# Nanobody mutations at a loop-and-strand site of a DUF1801 protein

A loop tryptophan marks this site on the target, a DUF1801 domain-containing protein from a Deltaproteobacteria bacterium. The binder is a 124-residue nanobody, numbered sequentially rather than by an antibody scheme. All structures and binding effects here are a model's estimates, with none measured.

Target: MPPEPVVDAWLTGLNHPQEAVIAAVRQLVLTADPRVSEGLKWNAGSFRHRDWFATFRVVGPKGPGPVQLVIHRGAKPQPDAPRPDDPAGLLRWQAPDRALITFADLAAVEAHATPLQDLVRAWLDGMPRPL

Starting nanobody: QVKLEESGGGLVQAGGSLRLSCAASERISSRLFTAWFRQAPGAEREFVAVINWSGDNIYYADSVKGRFTISRDNAKVTVYLQMNNLKREDTAVYFCAVANAYSGYVLESDVFYWGQGTQVTVSS

The two are predicted to dock like this:
Amino acid sequence: MPPEPVVDAWLTGLNHPQEAVIAAVRQLVLTADPRVSEGLKWNAGSFRHRDWFATFRVVGPKGPGPVQLVIHRGAKPQPDAPRPDDPAGLLRWQAPDRALITFADLAAVEAHATPLQDLVRAWLDGMPRPL
Amino acid sequence: QVKLEESGGGLVQAGGSLRLSCAASERISSRLFTAWFRQAPGAEREFVAVINWSGDNIYYADSVKGRFTISRDNAKVTVYLQMNNLKREDTAVYFCAVANAYSGYVLESDVFYWGQGTQVTVSS
């Protein structure tokens, strides 16, 4: 998928010391499935299919933070949403419908590329239809 | 260290209004959000409302939607919660928080700084 200019501007504007890690995760999520698009939501690069389902968590209270991706079900809580299999153990659950993935470095992104993309596809399959 | 101070709580009759203020001791990063939480006696602390720096990302808990309005004055480094048509179930300690946000609600695990809280008591 071609990157969105507004997301490129957001990433460049962060001056994040792990920009390359963020860019690698972004590319993996965008290419995981043709249903995925990107944009800005919640002051960060975010990914969407019908509703928003993932958002970068890369800023802490005093500036750049660890590179993390929040996997979620959009604007309203969905406590009954299905949880996908996670054989690689990528997800740290924080609520019934929200989990966190942490990427320490590029090696971690590369090592988990396939399970991340499998997880994204499974997460999308669990997204409710809008109408 | 950022300090958050809530004010404006008190005793009010059902159907009444209060305006809470949350003043920060120093400027908060424009990449962070300010939220209100509340905790009724014997209950878990629950999300109420959240606003970003520019004021264009605002979300409310369903229980307060239409009755409460969150707003901000960036020059005063202050966030407000206007509470109208108050009900007995709105009785709680209200907390200001600075946090990340990633969906239409904020978890306590998203919070970096908490205020000390201000009591709101709604009588019949």

Each variant places binder mutations on the running best and is compared with it.

## p.Ile58Tyr/p.Asn100Phe

Binder Ile58 (CDR2) has no stable target contact, while Asn100 (CDR3) hydrogen-bonds to the backbone of target Val59. The variant outperforms the starting design in silico and becomes the running best. Tyr58 only grazes target Trp42, and Phe100 lies against target Arg57, although three hydrogen bonds disappear elsewhere and one forms. An aromatic ring can pair well with arginine, but neither mutation can be credited alone.

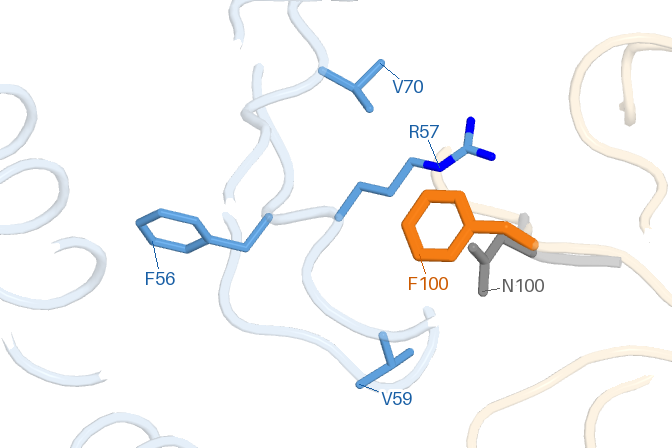
p.Asn100Phe near target Arg57 and Val59, with the old side chain gray, the new one orange and target residues blue. These views use one predicted model apiece and draw its polar contacts as dashes; the text follows the consensus of the predictions, so the two can differ.

## p.Tyr105Pro

In CDR3, Tyr105 contacts target Lys76, Pro77 and Arg98 and hydrogen-bonds to Asp97 and Arg98. By the model, this variant is far less likely to bind. Pro105 retains only the target Pro77 contact and a backbone hydrogen bond to Arg98. Proline probably reaches too little of the surface and may strain the loop.

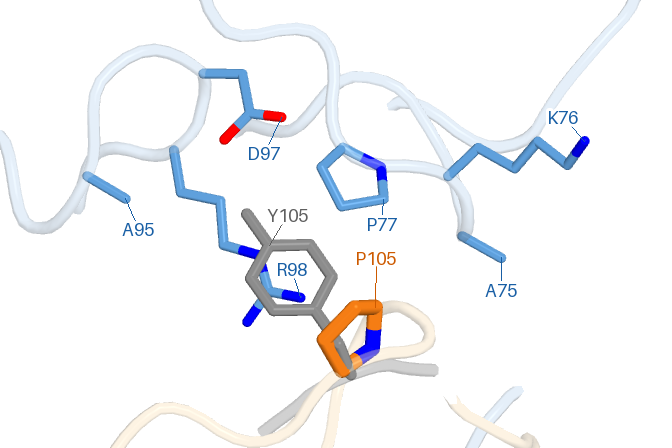
p.Tyr105Pro near target Pro77, Asp97 and Arg98.

## p.Ser103Ala/p.Phe112Thr

Both sites lie in CDR3: Ser103 touches target His72 and Gly74 and hydrogen-bonds to Arg98, while Phe112 covers target Gly60 and Pro61. The pair underperforms in silico. The nanobody shifts, with Ala103 keeping only target His72 and Thr112 only Pro61. Losing the serine hydroxyl, the aromatic ring or both could be responsible.

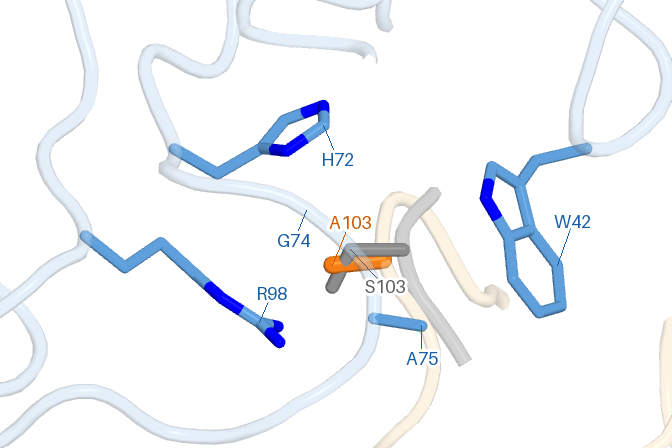
p.Ser103Ala near target His72, Gly74 and Arg98.

## p.Tyr59Phe/p.Gly104Leu

Binder Tyr59 (CDR2) rests on target Ala75, and Gly104 (CDR3) brushes target Trp42 and Ala75. Binding is much less likely, by the model, which finds no reliable placement for the nanobody. Leucine may crowd a space that suits glycine, though the missing tyrosine hydroxyl could contribute.

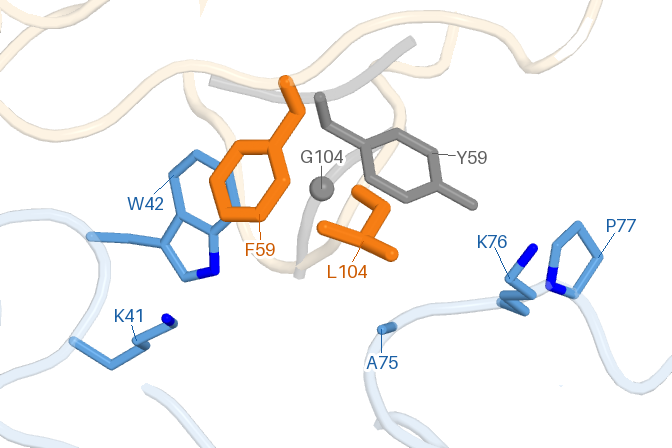
p.Tyr59Phe/p.Gly104Leu near target Trp42 and Ala75.

## p.Phe33Tyr

Phe33 in CDR1 sits against target Trp42 and Asn43. With tyrosine, the design underperforms in silico. Tyr33 keeps only the Trp42 contact, and contacts rearrange elsewhere, including loss of the salt bridge from binder Asp62 to target Lys76. The added hydroxyl may fit poorly here.

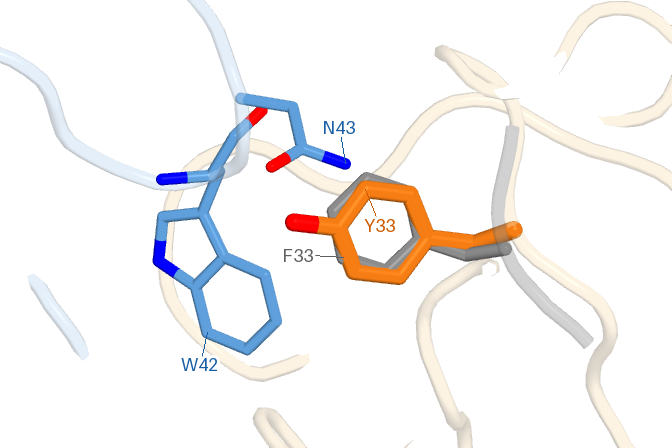
p.Phe33Tyr beside target Trp42 and Asn43.

## p.Tyr102Asp

Tyr102 in CDR3 contacts target Thr55, Val70, His72 and Arg98, hydrogen-bonding to Arg98 and, through its backbone, to Thr55 and His72. The model rates the variant more likely to bind, making it the running best. Asp102 preserves the backbone bonds and forms a salt bridge with target Arg57, while binder Asn52 and Asn57 gain hydrogen bonds to target Asn43 and the Trp42 backbone, respectively. A negative charge plausibly suits this arginine-bearing strand surface.

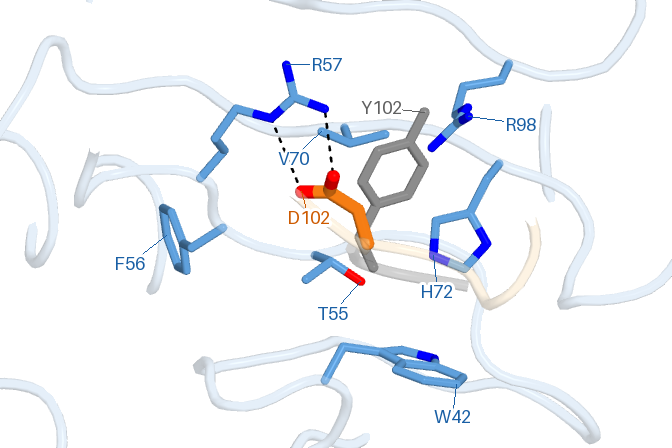
p.Tyr102Asp among target Thr55, Arg57, His72 and Arg98.

## p.Asn52Asp

Asn52 in CDR2 hydrogen-bonds to target Asn43. Aspartate outperforms it in silico and joins the running best. The bond persists, and binder Asn57 adds another to the same target residue. The carboxylate may be a better acceptor and help organize CDR2.

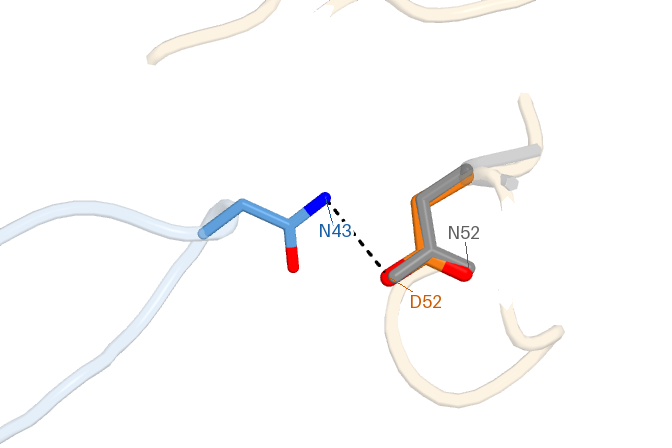
p.Asn52Asp beside target Asn43.

## p.Gly104Ile

Binder Gly104 makes only glancing contact with target Trp42 and Ala75. The variant underperforms by a wide margin in silico. Ile104 presses on target Ala75, but binder Asn57 loses its bond to the Trp42 backbone, Tyr59 leaves Ala75, and Asp62 loses Lys76. As with leucine, bulk here probably pushes neighboring binder residues away, or the loop may need glycine's flexibility.

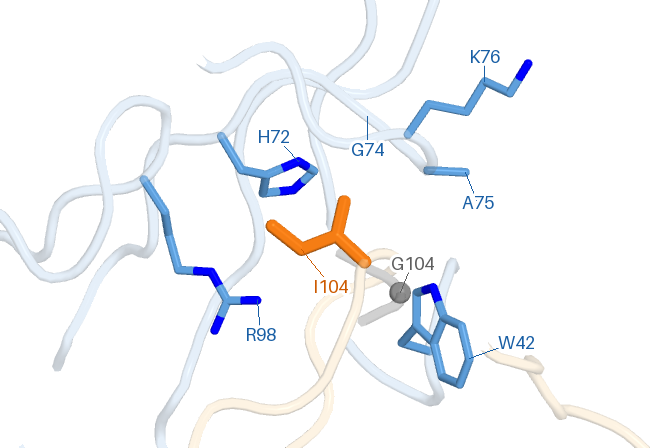
p.Gly104Ile near target Trp42, Ala75 and Lys76.

## p.Leu32Val/p.Phe100Glu

Leu32 (CDR1) contacts target Gly60 and Pro61, and Phe100 (CDR3) contacts target Arg57 and Gly60. This combination is less likely to bind, by the model. Val32 keeps both contacts, whereas Glu100 touches only target Arg57, without a salt bridge. Binder Ser29 gains target Pro61, and binder Asp62 loses Lys76. These changes do not show which mutation is responsible.

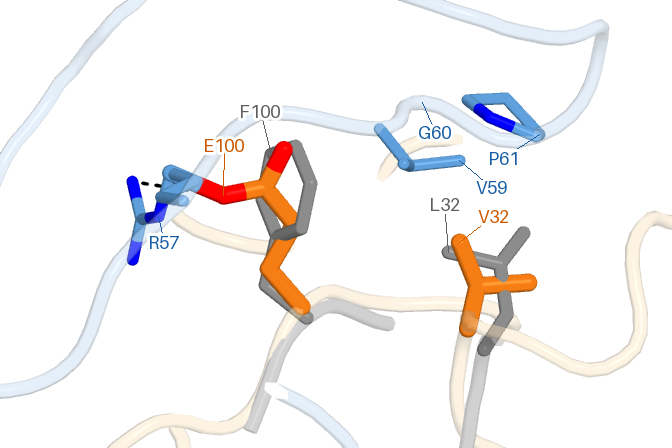
p.Leu32Val/p.Phe100Glu near target Arg57, Gly60 and Pro61.

## p.Tyr105Phe

Binder Tyr105 now lies against target Pro77, Asp97 and Arg98 and hydrogen-bonds to Asp97. Phenylalanine performs about equally in silico, so tyrosine stays. Phe105 keeps the target Pro77 contact and the backbone bond to Arg98, suggesting that the Asp97 bond is dispensable.

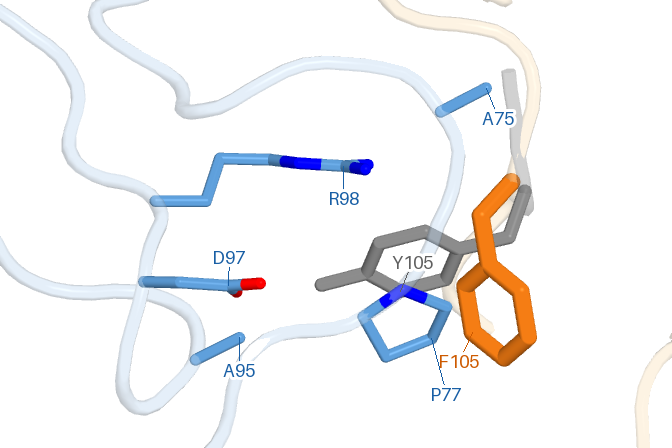
p.Tyr105Phe near target Pro77, Asp97 and Arg98.

## p.Tyr113Phe

Tyr113, at the end of CDR3, leans on target Pro61. The predicted likelihood of binding is essentially unchanged, and the mutation is not kept. Phe113 makes the same contact, so the hydroxyl appears unimportant.

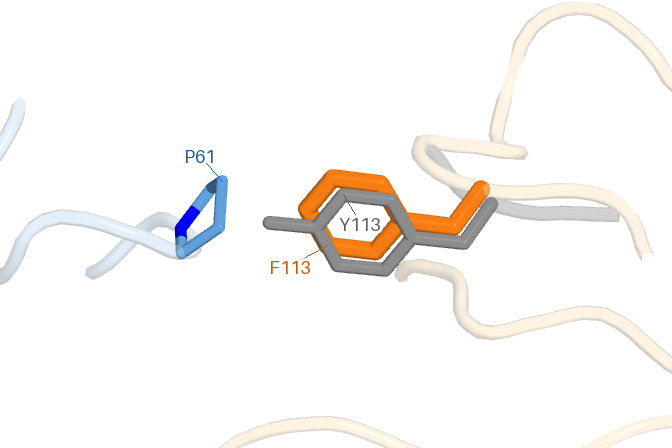
p.Tyr113Phe beside target Pro61.

## p.Tyr113Lys

Lysine replaces the same binder ring on target Pro61. In silico, the variant is level with the running best, which stands. Lys113 has no lasting target contact, implying that this position contributes little.

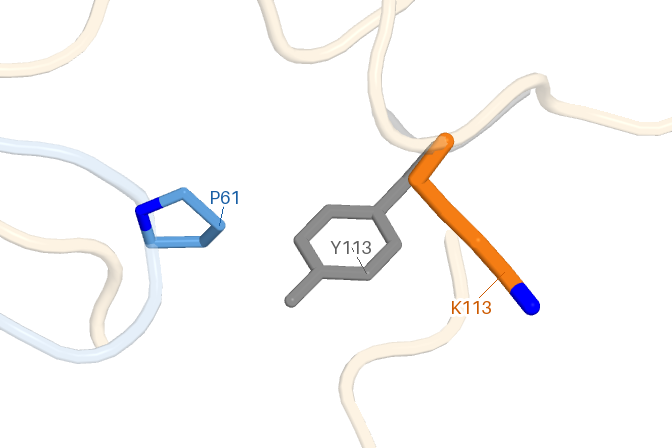
p.Tyr113Lys near target Pro61.

## p.Tyr59Ile

The target contact of binder Tyr59 is Ala75. Isoleucine makes binding less likely, by the model. Ile59 touches both target Trp42 and Ala75, but binder Phe33 loses Asn43 and binder Asn57 loses its bond to the Trp42 backbone. The branched side chain may disturb how its neighbors meet this loop.

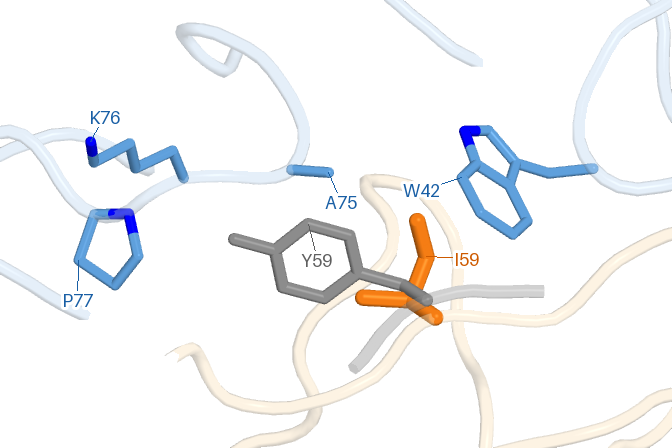
p.Tyr59Ile near target Trp42 and Ala75.

## p.Tyr105Arg

Arginine replaces the binder tyrosine that spans target Pro77, Asp97 and Arg98. The two designs perform comparably in silico, and tyrosine is retained. Arg105 forms a salt bridge with target Asp97, bonds to the Ala75 backbone and still covers Pro77, while binder Asp102 loses its backbone bond to His72. Gains and losses may cancel, and the position seems to accept varied large side chains.

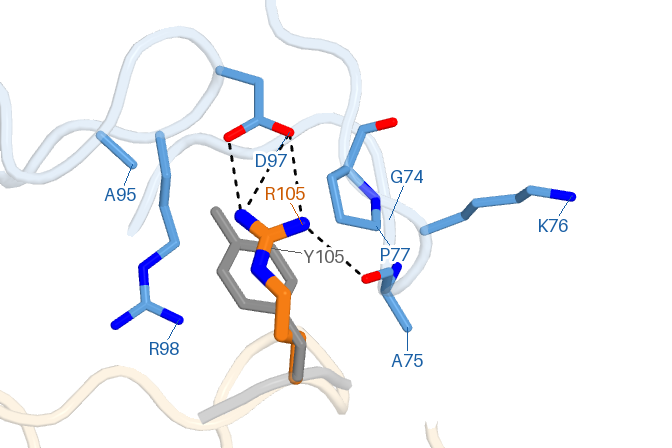
p.Tyr105Arg near target Ala75, Pro77 and Asp97.

## p.Phe100Trp/p.Asp102Glu

Binder Phe100 contacts target Arg57 and Gly60, and Asp102 forms a salt bridge with that arginine. By the model, the variant is about as likely to bind as the running best, and it is not adopted. Trp100 stays on target Arg57 and bonds to the Val59 backbone, while Glu102 keeps the salt bridge and both backbone bonds. Conserving the ring and the charge probably preserves the interaction.

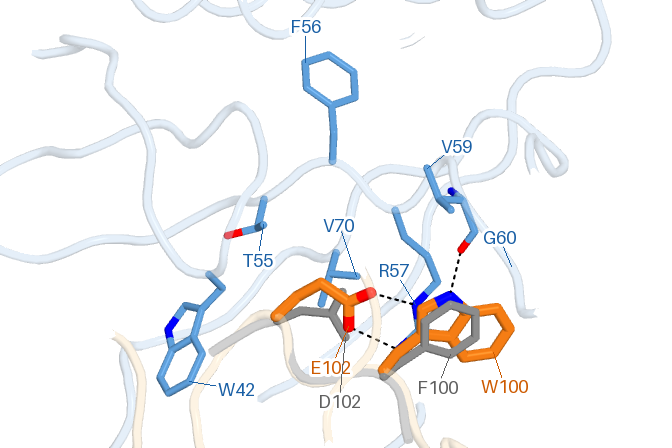
p.Phe100Trp/p.Asp102Glu around target Arg57 and Val59.

## p.Phe100Asp

Aspartate replaces the binder ring that touches target Arg57 and Gly60. No clear difference emerges in silico, so Phe100 remains. Asp100 loses target Gly60 but forms a salt bridge with Arg57. Charge pairing apparently substitutes for aromatic contact, so a ring is not required.

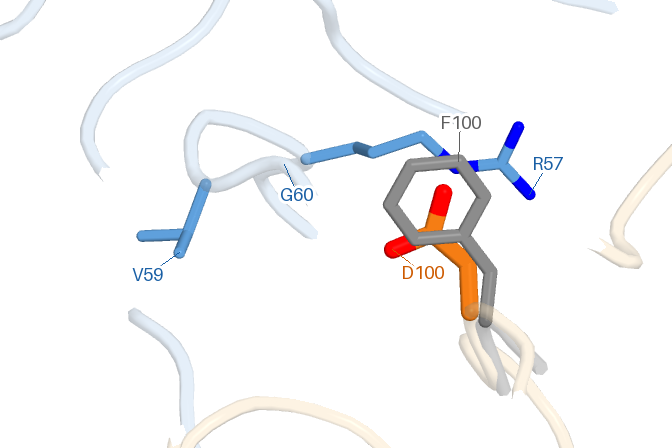
p.Phe100Asp near target Arg57 and Gly60.

## The final design and the site's preferences

The best design overall carries p.Asn52Asp/p.Ile58Tyr/p.Asn100Phe/p.Tyr102Asp. It far outperforms the starting nanobody in silico, and its interface is predicted with confidence.

Final nanobody: QVKLEESGGGLVQAGGSLRLSCAASERISSRLFTAWFRQAPGAEREFVAVIDWSGDNYYYADSVKGRFTISRDNAKVTVYLQMNNLKREDTAVYFCAVAFADSGYVLESDVFYWGQGTQVTVSS

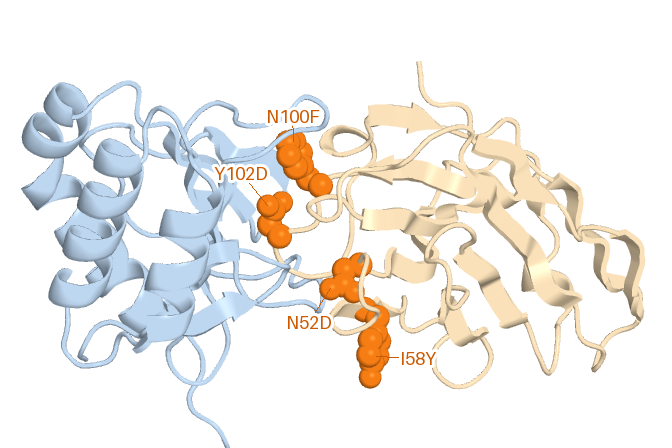
The final complex, with the target pale blue, the binder pale orange and side chains that differ from the start as orange spheres.

The predictions favor acidic CDR3 residues facing target Arg57 and Arg98. Binder Asp102 pairs with Arg57 while its backbone bonds to Thr55 and His72, and the untested binder Asp110 bridges both arginines. Binder position 100 accepts phenylalanine or aspartate, and Trp100 with Glu102 is also tolerated. At the target's Trp42–Asn43 loop, the model favors binder Phe33 for nonpolar contact and Asp52, alongside Asn57, for hydrogen bonding.

Near target Ala75 and Pro77, the predictions favor tyrosine at binder position 59, glycine at 104 and a large side chain at 105, whereas position 113 is permissive. They argue most strongly against bulk at 104 and proline at 105, and also against Tyr33, Ile59 and the pairs Ala103/Thr112 and Val32/Glu100.